Q: A lone leucine sits among glutamates at this site on an HRDC domain-containing protein from the Chryseobacterium group. How are substitutions in an antibody Fv against it judged? Both sequences follow, with residues numbered sequentially along each chain.

Target: MKVKVFQIRISEEFLTADQNAINDFLEENDVMNTNSKLIEDEMNYWSVLISYQEKKSKPVSSKAVPISEEELSEEEMIIYNKLKDWRSEKAKESQLPAYIIFHNAHLLSIAKQKPSNLEDLEQINGLGKSKTEKYGTEIIEVLENA

Starting Fv: VH: EVQLVESGGGLVQPGKSLKLSCEASGFNINDKAMHWVRQAPGRGLESVAYISNYGSTTKYADAVKGRFTVSRDNAKNLLFLQMNILKSEDTAMYYCARETRSLQYWGQGTMVTVSS VL: DIQMTQSPSSLPASLGDRVTINCQASQDVSNSLNWYQQKPGKAPKLLIYYKNNLADGVPSRFSGSGSGRDSSFTISSLESEDIGSYYCQQSRTSIVTFGPGTKLEIK

Predicted complex (target, then binder):
Amino acid sequence: MKVKVFQIRISEEFLTADQNAINDFLEENDVMNTNSKLIEDEMNYWSVLISYQEKKSKPVSSKAVPISEEELSEEEMIIYNKLKDWRSEKAKESQLPAYIIFHNAHLLSIAKQKPSNLEDLEQINGLGKSKTEKYGTEIIEVLENA
Amino acid sequence: EVQLVESGGGLVQPGKSLKLSCEASGFNINDKAMHWVRQAPGRGLESVAYISNYGSTTKYADAVKGRFTVSRDNAKNLLFLQMNILKSEDTAMYYCARETRSLQYWGQGTMVTVSS
Amino acid sequence: DIQMTQSPSSLPASLGDRVTINCQASQDVSNSLNWYQQKPGKAPKLLIYYKNNLADGVPSRFSGSGSGRDSSFTISSLESEDIGSYYCQQSRTSIVTFGPGTKLEIK
């Protein structure tokens, strides 16, 4: 296990470059843990401590990899299961297959990100404005009751 | 019981800085989005800033972009608003609020007066 | 930002009256529209969330409705404790927007 520290400066001039540097590092390594703290100074920045292990294979893919159930914490898994229960009820009410309501991948992303409003929900990959308008407030209610 | 308590308000000259704090009790803020909302004397409510439950997303009203920074310390149950380059139009009561389905829990507010 | 309008700006009414306050958003906010009461010197209090749901502990004389960009808030029979200012608010976006407020006064 190795550690590395990044600074992500909060300014128009540096933010993109600093984010790119940490993102490249995350693609090249298996990350075990991250810790971050906002440092308030003349220029505010995130200090990010990453615990990692080097990958043996080359970093081949910048492709999005779907979130799996194994990546969820206990709290995230509880939310995911409540979202699946909600989807099952909606599927019965609508007489539709569950995957037409939402794919498992969508529910995993929702459980991970815990969007607070419809704008944030819309930003989840693969969610369209139509599903957000149709189900979004119910999803937020499930998250708030979890 | 759920409580939010703002502090750090006061009288300050234009161009100066002030940092507001909001202390939460009766709940853990780390799983809740938080807001700063202000109200100028005799005026309506105006949103100032938003921070997501993990702090990965922040948003600001146009009037304060580039001058104000919202942050959180989830381990200490604290929310902050750093206000730089203060203007007379920033004079207001500042509230912190917790989003549950909407803004159900509010603090009592802390008054900020920007005057020469 | 989503702009919110609200009418009337001031509303004198008698005890027992049915009171209605209207709100319009500059764009569709889906069901993400809420109503607040504010007493002088106090923080706002949530009354209605997501257009038509009563917040916990709110009397059933309060109700909300709406479709699209239009929403309304109703007090079925006005009581003396209902004096204050009322605000609609959209929560579809991370930066929320409040209406300009309606001051409710009892004659």

A: Structures and binding effects alike are computed by a model, not measured. Each mutant is made from and compared with the reference, the best design up to that point.

Q: What does heavy-chain Ala33Asp/Tyr54Gly, in CDR-H1 and CDR-H2, do?

A: Predicted binding is far weaker, so the starting Fv stays the reference. There, heavy-chain Ala33 grazes target Ser116, and heavy-chain Tyr54 brushes target Lys112 and Lys114. The mutant cannot be placed reliably. Adding a carboxylate near an acidic surface and removing an aromatic ring are both plausible costs, but their effects cannot be separated.

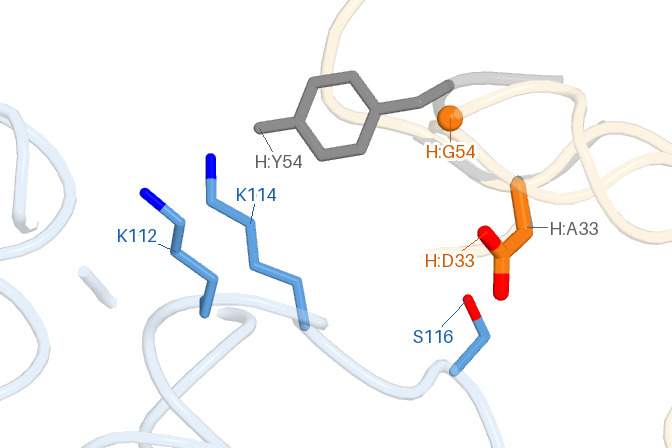
Heavy-chain Ala33Asp/Tyr54Gly is overlaid on the reference pose, with old side chains gray, new ones orange, and target Lys112, Lys114 and Ser116 blue. Dashes in these pictures mark polar contacts in a single prediction; the text goes by what most predictions agree on, which may be fewer bonds.

Q: How about heavy-chain Arg101Met in CDR-H3 with light-chain Ser30Tyr in CDR-L1?

A: The pair greatly reduces predicted binding and is dropped. In the reference, heavy-chain Arg101 forms a salt bridge with target Glu141 and rests against Glu144, while light-chain Ser30 only skims target Leu118 and Glu133. No trustworthy pose emerges for the mutant. Methionine is uncharged and cannot keep the salt bridge, a likely cost, though the bulky tyrosine may also interfere.

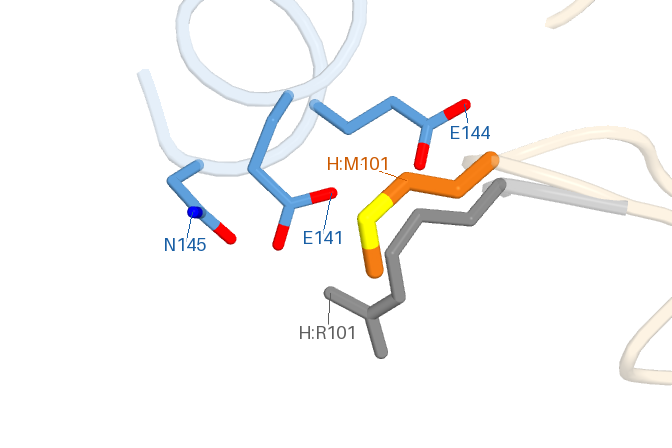
Heavy-chain Arg101Met is overlaid on the reference pose beside target Glu141, Glu144 and Asn145.

Q: And heavy-chain Asn53Tyr, in CDR-H2?

A: Predicted binding is weaker, and asparagine stays. It makes only faint contact with target Gln113 and Lys114, whereas tyrosine lies against both and hydrogen-bonds to the target backbone at Lys112 and Gln113. The contacts do not explain the loss, since the mutant looks better connected.

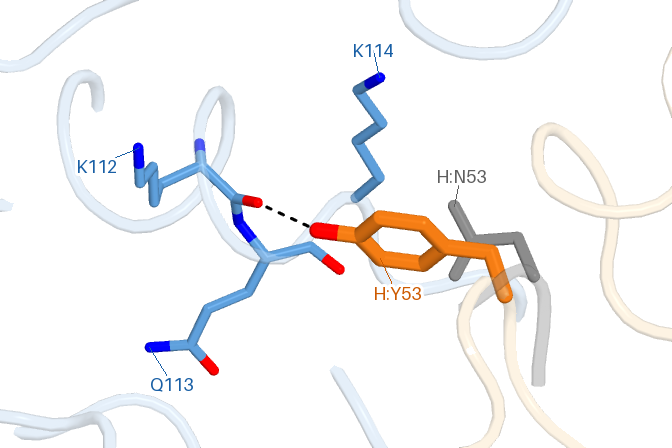
Heavy-chain Asn53Tyr is shown with target Lys112, Gln113 and Lys114.

Q: What happens with heavy-chain Glu99Gln, in CDR-H3?

A: Predicted binding is improved, making this mutant the reference. Glutamate sits against target Ser116, and glutamine touches it more lightly. Nearby, heavy-chain Arg101 gains a hydrogen bond to target Asn145. Glutamine has nearly the shape of glutamate without the charge, so the benefit may come from less repulsion by an acidic target.

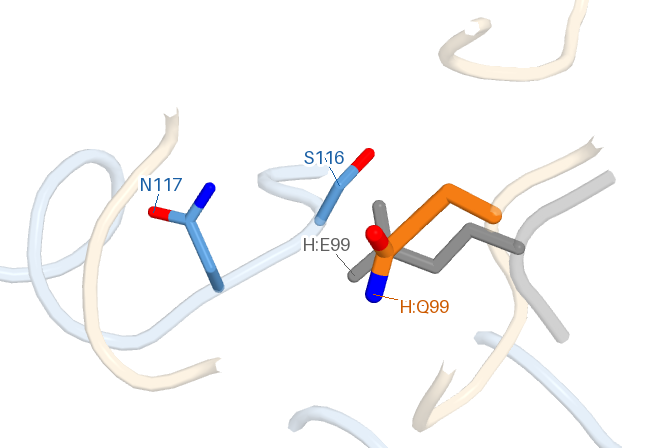
Heavy-chain Glu99Gln appears beside target Ser116 and Asn117.

Q: What about heavy-chain Ser52Lys in CDR-H2 with light-chain Thr93Asn in CDR-L3?

A: Together they give stronger predicted binding, and both enter the reference. Heavy-chain Ser52 has no lasting target contact, but lysine reaches the backbone of target Gln113 and Lys114 and hydrogen-bonds to both. Light-chain residue 93 rests on target Glu119 either way.

Elsewhere, heavy-chain Tyr50 gains a hydrogen bond to target Ser116, and heavy-chain Tyr54 settles against target Lys114. Heavy-chain Arg101 loses its packing with target Glu144, and light-chain Ser94 its hydrogen bond to target Asp120. Lysine, a long donor suited to backbone carbonyls, seems the likelier contributor, but this mutant does not isolate it.

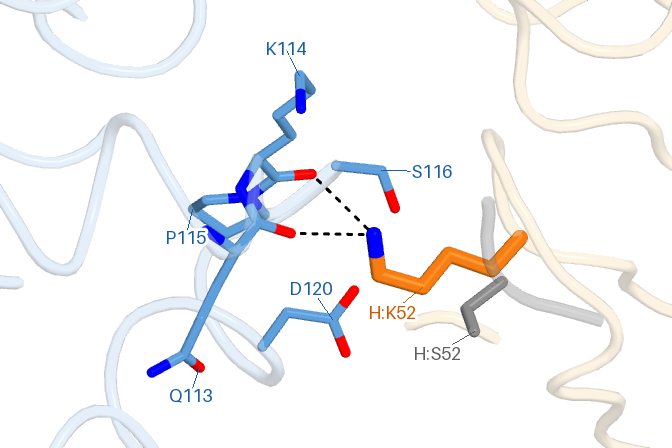
Heavy-chain Ser52Lys is drawn with target Gln113, Lys114, Pro115, Ser116 and Asp120.

Q: How does light-chain Arg92Pro, in CDR-L3, fare?

A: Predicted binding is sharply reduced, so the reference stands. The arginine's backbone hydrogen-bonds to the backbone of target Leu118 and Glu119. The residue also leans on Leu118, the site's lone leucine, and forms a salt bridge with target Glu122. The mutant has no dependable pose. Proline lacks a backbone amide hydrogen and restricts loop shape, so it probably disrupts the pairing of the two backbones.

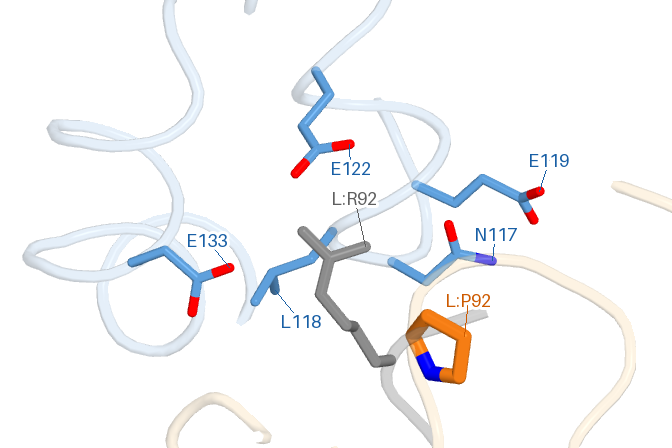
Light-chain Arg92Pro is overlaid on the reference pose near target Asn117, Leu118, Glu119, Glu122 and Glu133.

Q: What comes of heavy-chain Lys52Tyr/Asn53Gln/Arg101His?

A: This mutant has weaker predicted binding and is set aside. Heavy-chain Tyr52 lies against target Asp120 in place of lysine's bonds to the target backbone. Heavy-chain Asn53, which in this reference hydrogen-bonds to the backbone of target Lys114, gives way to a glutamine with no persistent contact. Heavy-chain His101 merely grazes target Ile140 and Glu144, giving up arginine's salt bridge to Glu141 and hydrogen bond to Asn145. Any of these polar losses could matter.

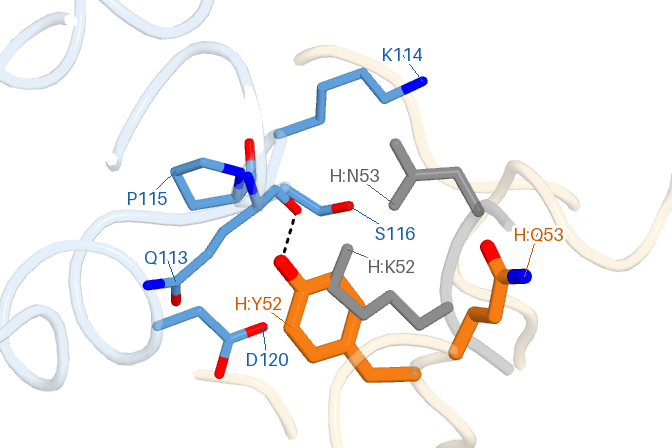
Heavy-chain Lys52Tyr/Asn53Gln is shown with target Gln113, Lys114, Pro115, Ser116 and Asp120.

Q: And heavy-chain Tyr54Phe with light-chain Asp28Glu/Ser30Gly, the latter two in CDR-L1?

A: Predicted binding is essentially unchanged, and the reference is kept. Either ring at heavy-chain position 54 rests on target Lys114, suggesting the hydroxyl is dispensable. Light-chain Asp28 lies near the similarly charged target Glu133, which the replacement glutamate just brushes. Glycine removes the hydrogen bond from light-chain Ser30 to the backbone of target Glu133. That bond appears expendable, although opposing effects could cancel here.

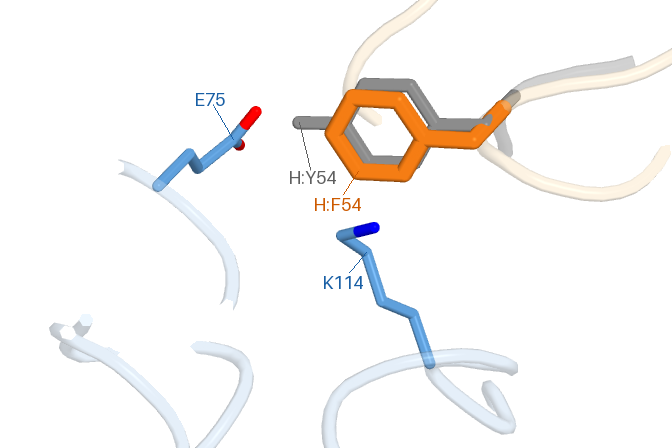
Heavy-chain Tyr54Phe appears with target Glu75 and Lys114.

Q: What does heavy-chain Asn53Glu do?

A: It reduces predicted binding and is not kept. Asparagine's hydrogen bond to the backbone of target Lys114 is exchanged for one from glutamate to target Ser116. Neighbouring heavy-chain Lys52 gains a salt bridge with target Asp120 but loses its bond to the backbone of target Gln113. With tyrosine also unfavorable, and glutamine part of a losing combination, the position seems to suit a short, neutral hydrogen-bond donor.

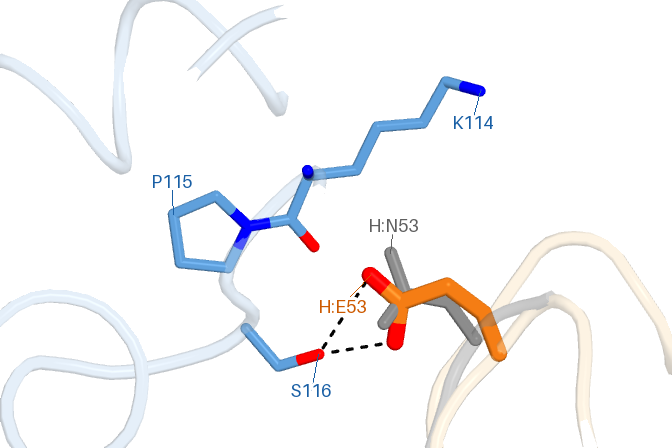
Heavy-chain Asn53Glu is drawn beside target Lys114, Pro115 and Ser116.

Q: How about heavy-chain Asn30Gly with light-chain Ser32Ala/Arg92Tyr?

A: Predicted binding is stronger, and all three join the reference. Heavy-chain position 30, in CDR-H1, has no stable target contact in either form. Light-chain position 32, in CDR-L1, skims target Leu118 and Thr137 before and after.

The visible difference is at light-chain Tyr92. It preserves the backbone pairing with target Leu118 and Glu119, now lies against Glu119 as well as Leu118, and replaces the salt bridge to target Glu122 with a hydrogen bond. Broader packing by the ring may explain the gain, but the other substitutions could contribute through loop shape.

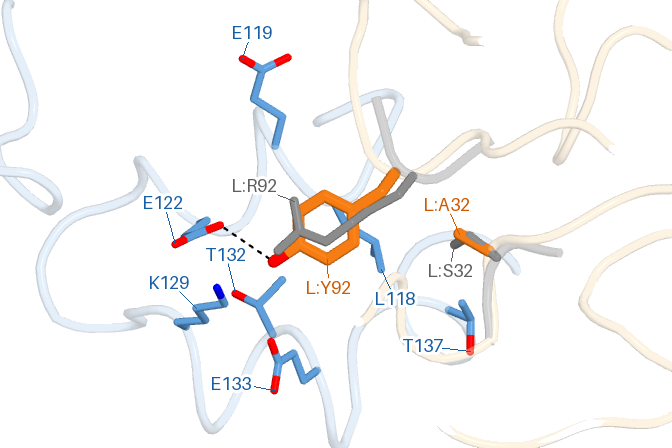
Light-chain Ser32Ala/Arg92Tyr is shown among target Leu118, Glu119, Glu122, Lys129, Thr132, Glu133 and Thr137.

Q: What if light-chain Asn93Thr restores the original residue?

A: Predicted binding holds about level, so the reference retains asparagine. Both side chains sit against target Glu119. This supports the inference that heavy-chain Ser52Lys supplies the gain in the earlier pair, although the surrounding sequence now differs.

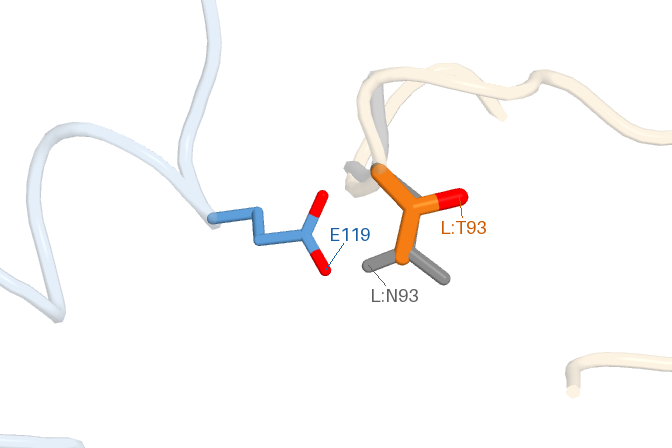
Light-chain Asn93Thr appears next to target Glu119.

Q: And heavy-chain Thr100Phe, in CDR-H3?

A: There is little change in predicted binding, and threonine stays. It lightly touches target Ser116 and Glu144, whereas phenylalanine presses against target Glu144 and Asn145, and the pose shifts.

Heavy-chain Gln99 gains a hydrogen bond to target Glu144 as heavy-chain Lys32 loses its salt bridge there. Heavy-chain Tyr50 loses its hydrogen bond to target Asp120. Heavy-chain Tyr54 trades a hydrogen bond with target Glu75 for packing, and heavy-chain Asp31 brings its negative charge near that same glutamate. The gains and losses seem to offset each other.

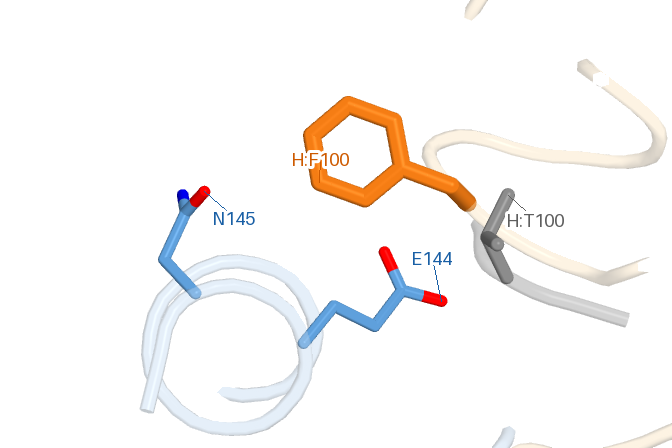
Heavy-chain Thr100Phe is drawn with target Glu144 and Asn145.

Q: What is the effect of light-chain Ser30Asp?

A: Predicted binding is much weaker, leaving the reference as it is. Serine contacts target Glu133 and hydrogen-bonds to its backbone. Aspartate loses that bond and lies against target Leu118 and Glu133, putting two carboxylates close together. Glycine also lacks the bond yet is tolerated in its combined mutant, so charge repulsion is the likelier cause.

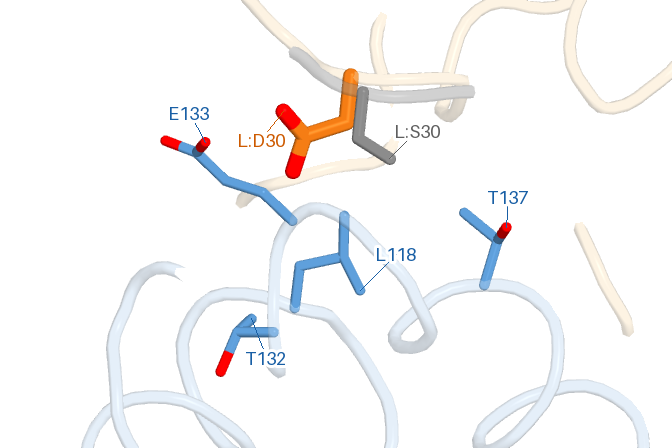
Light-chain Ser30Asp is shown with target Leu118, Thr132, Glu133 and Thr137.

Q: How does heavy-chain Ala33Ser fare?

A: It leaves predicted binding about the same and is not adopted. Alanine grazes target Ser116, and serine hydrogen-bonds to it. The new bond may only repay the cost of taking the hydroxyl groups out of water.

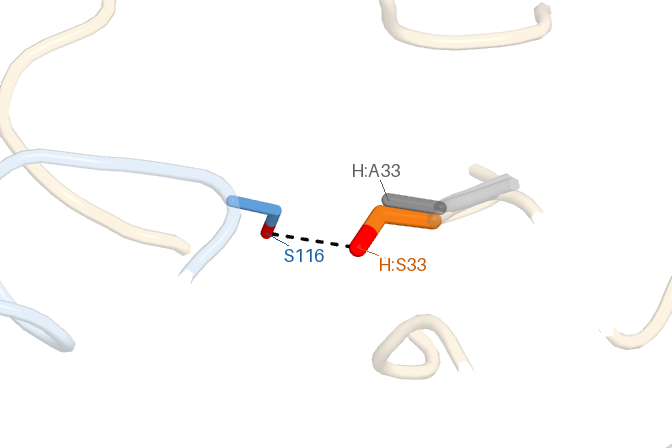
Heavy-chain Ala33Ser appears beside target Ser116.

Q: Which design is best overall?

A: It is the reference carrying heavy-chain Asn30Gly/Ser52Lys/Glu99Gln and light-chain Ser32Ala/Arg92Tyr/Thr93Asn. Its predicted binding is far stronger than that of the starting Fv, and its interface is modelled with confidence.

Final Fv: VH: EVQLVESGGGLVQPGKSLKLSCEASGFNIGDKAMHWVRQAPGRGLESVAYIKNYGSTTKYADAVKGRFTVSRDNAKNLLFLQMNILKSEDTAMYYCARQTRSLQYWGQGTMVTVSS VL: DIQMTQSPSSLPASLGDRVTINCQASQDVSNALNWYQQKPGKAPKLLIYYKNNLADGVPSRFSGSGSGRDSSFTISSLESEDIGSYYCQQSYNSIVTFGPGTKLEIK

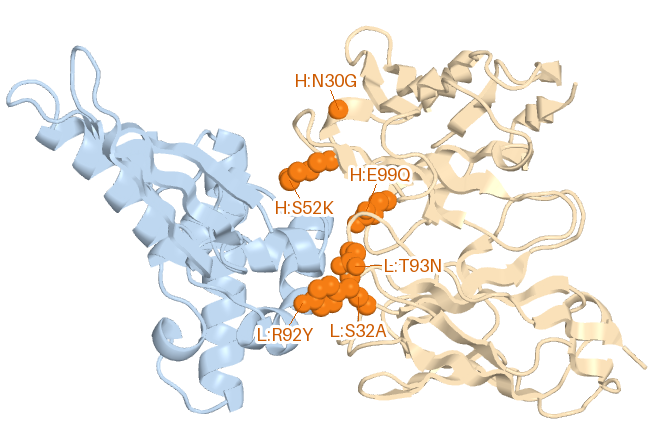
The whole final complex has the target in pale blue, the Fv in pale orange, and side chains that differ from the start as orange spheres.

Q: What does this target want from a binder?

A: The predictions favor hydrogen bonds to its exposed backbone, with positive or neutral groups facing its acids. Heavy-chain Lys52 and Asn53 offer a long and a short donor to the target backbone at Gln113 and Lys114, beside an aromatic ring at heavy-chain position 54. Neutral heavy-chain Gln99, which bonds to the backbone of target Ser116 in the final model, is preferred over glutamate. Heavy-chain Arg101 pairs with target Glu141, and both mutants replacing it fare worse, though neither isolates it. Heavy-chain Lys32 and Lys59, never substituted, add salt bridges to target Glu144 and Glu119.

At light-chain position 92, the predictions favor a backbone free to pair with target Leu118 and Glu119, with a large side chain such as tyrosine lying over them. Light-chain position 30 appears to suit something small and uncharged. Heavy-chain positions 33 and 100 and light-chain position 93 allow some variation.

The predictions argue against proline at light-chain position 92, against acids at light-chain position 30 and heavy-chain positions 53 and 99, and against a bulky ring at heavy-chain position 53, even where it adds contacts.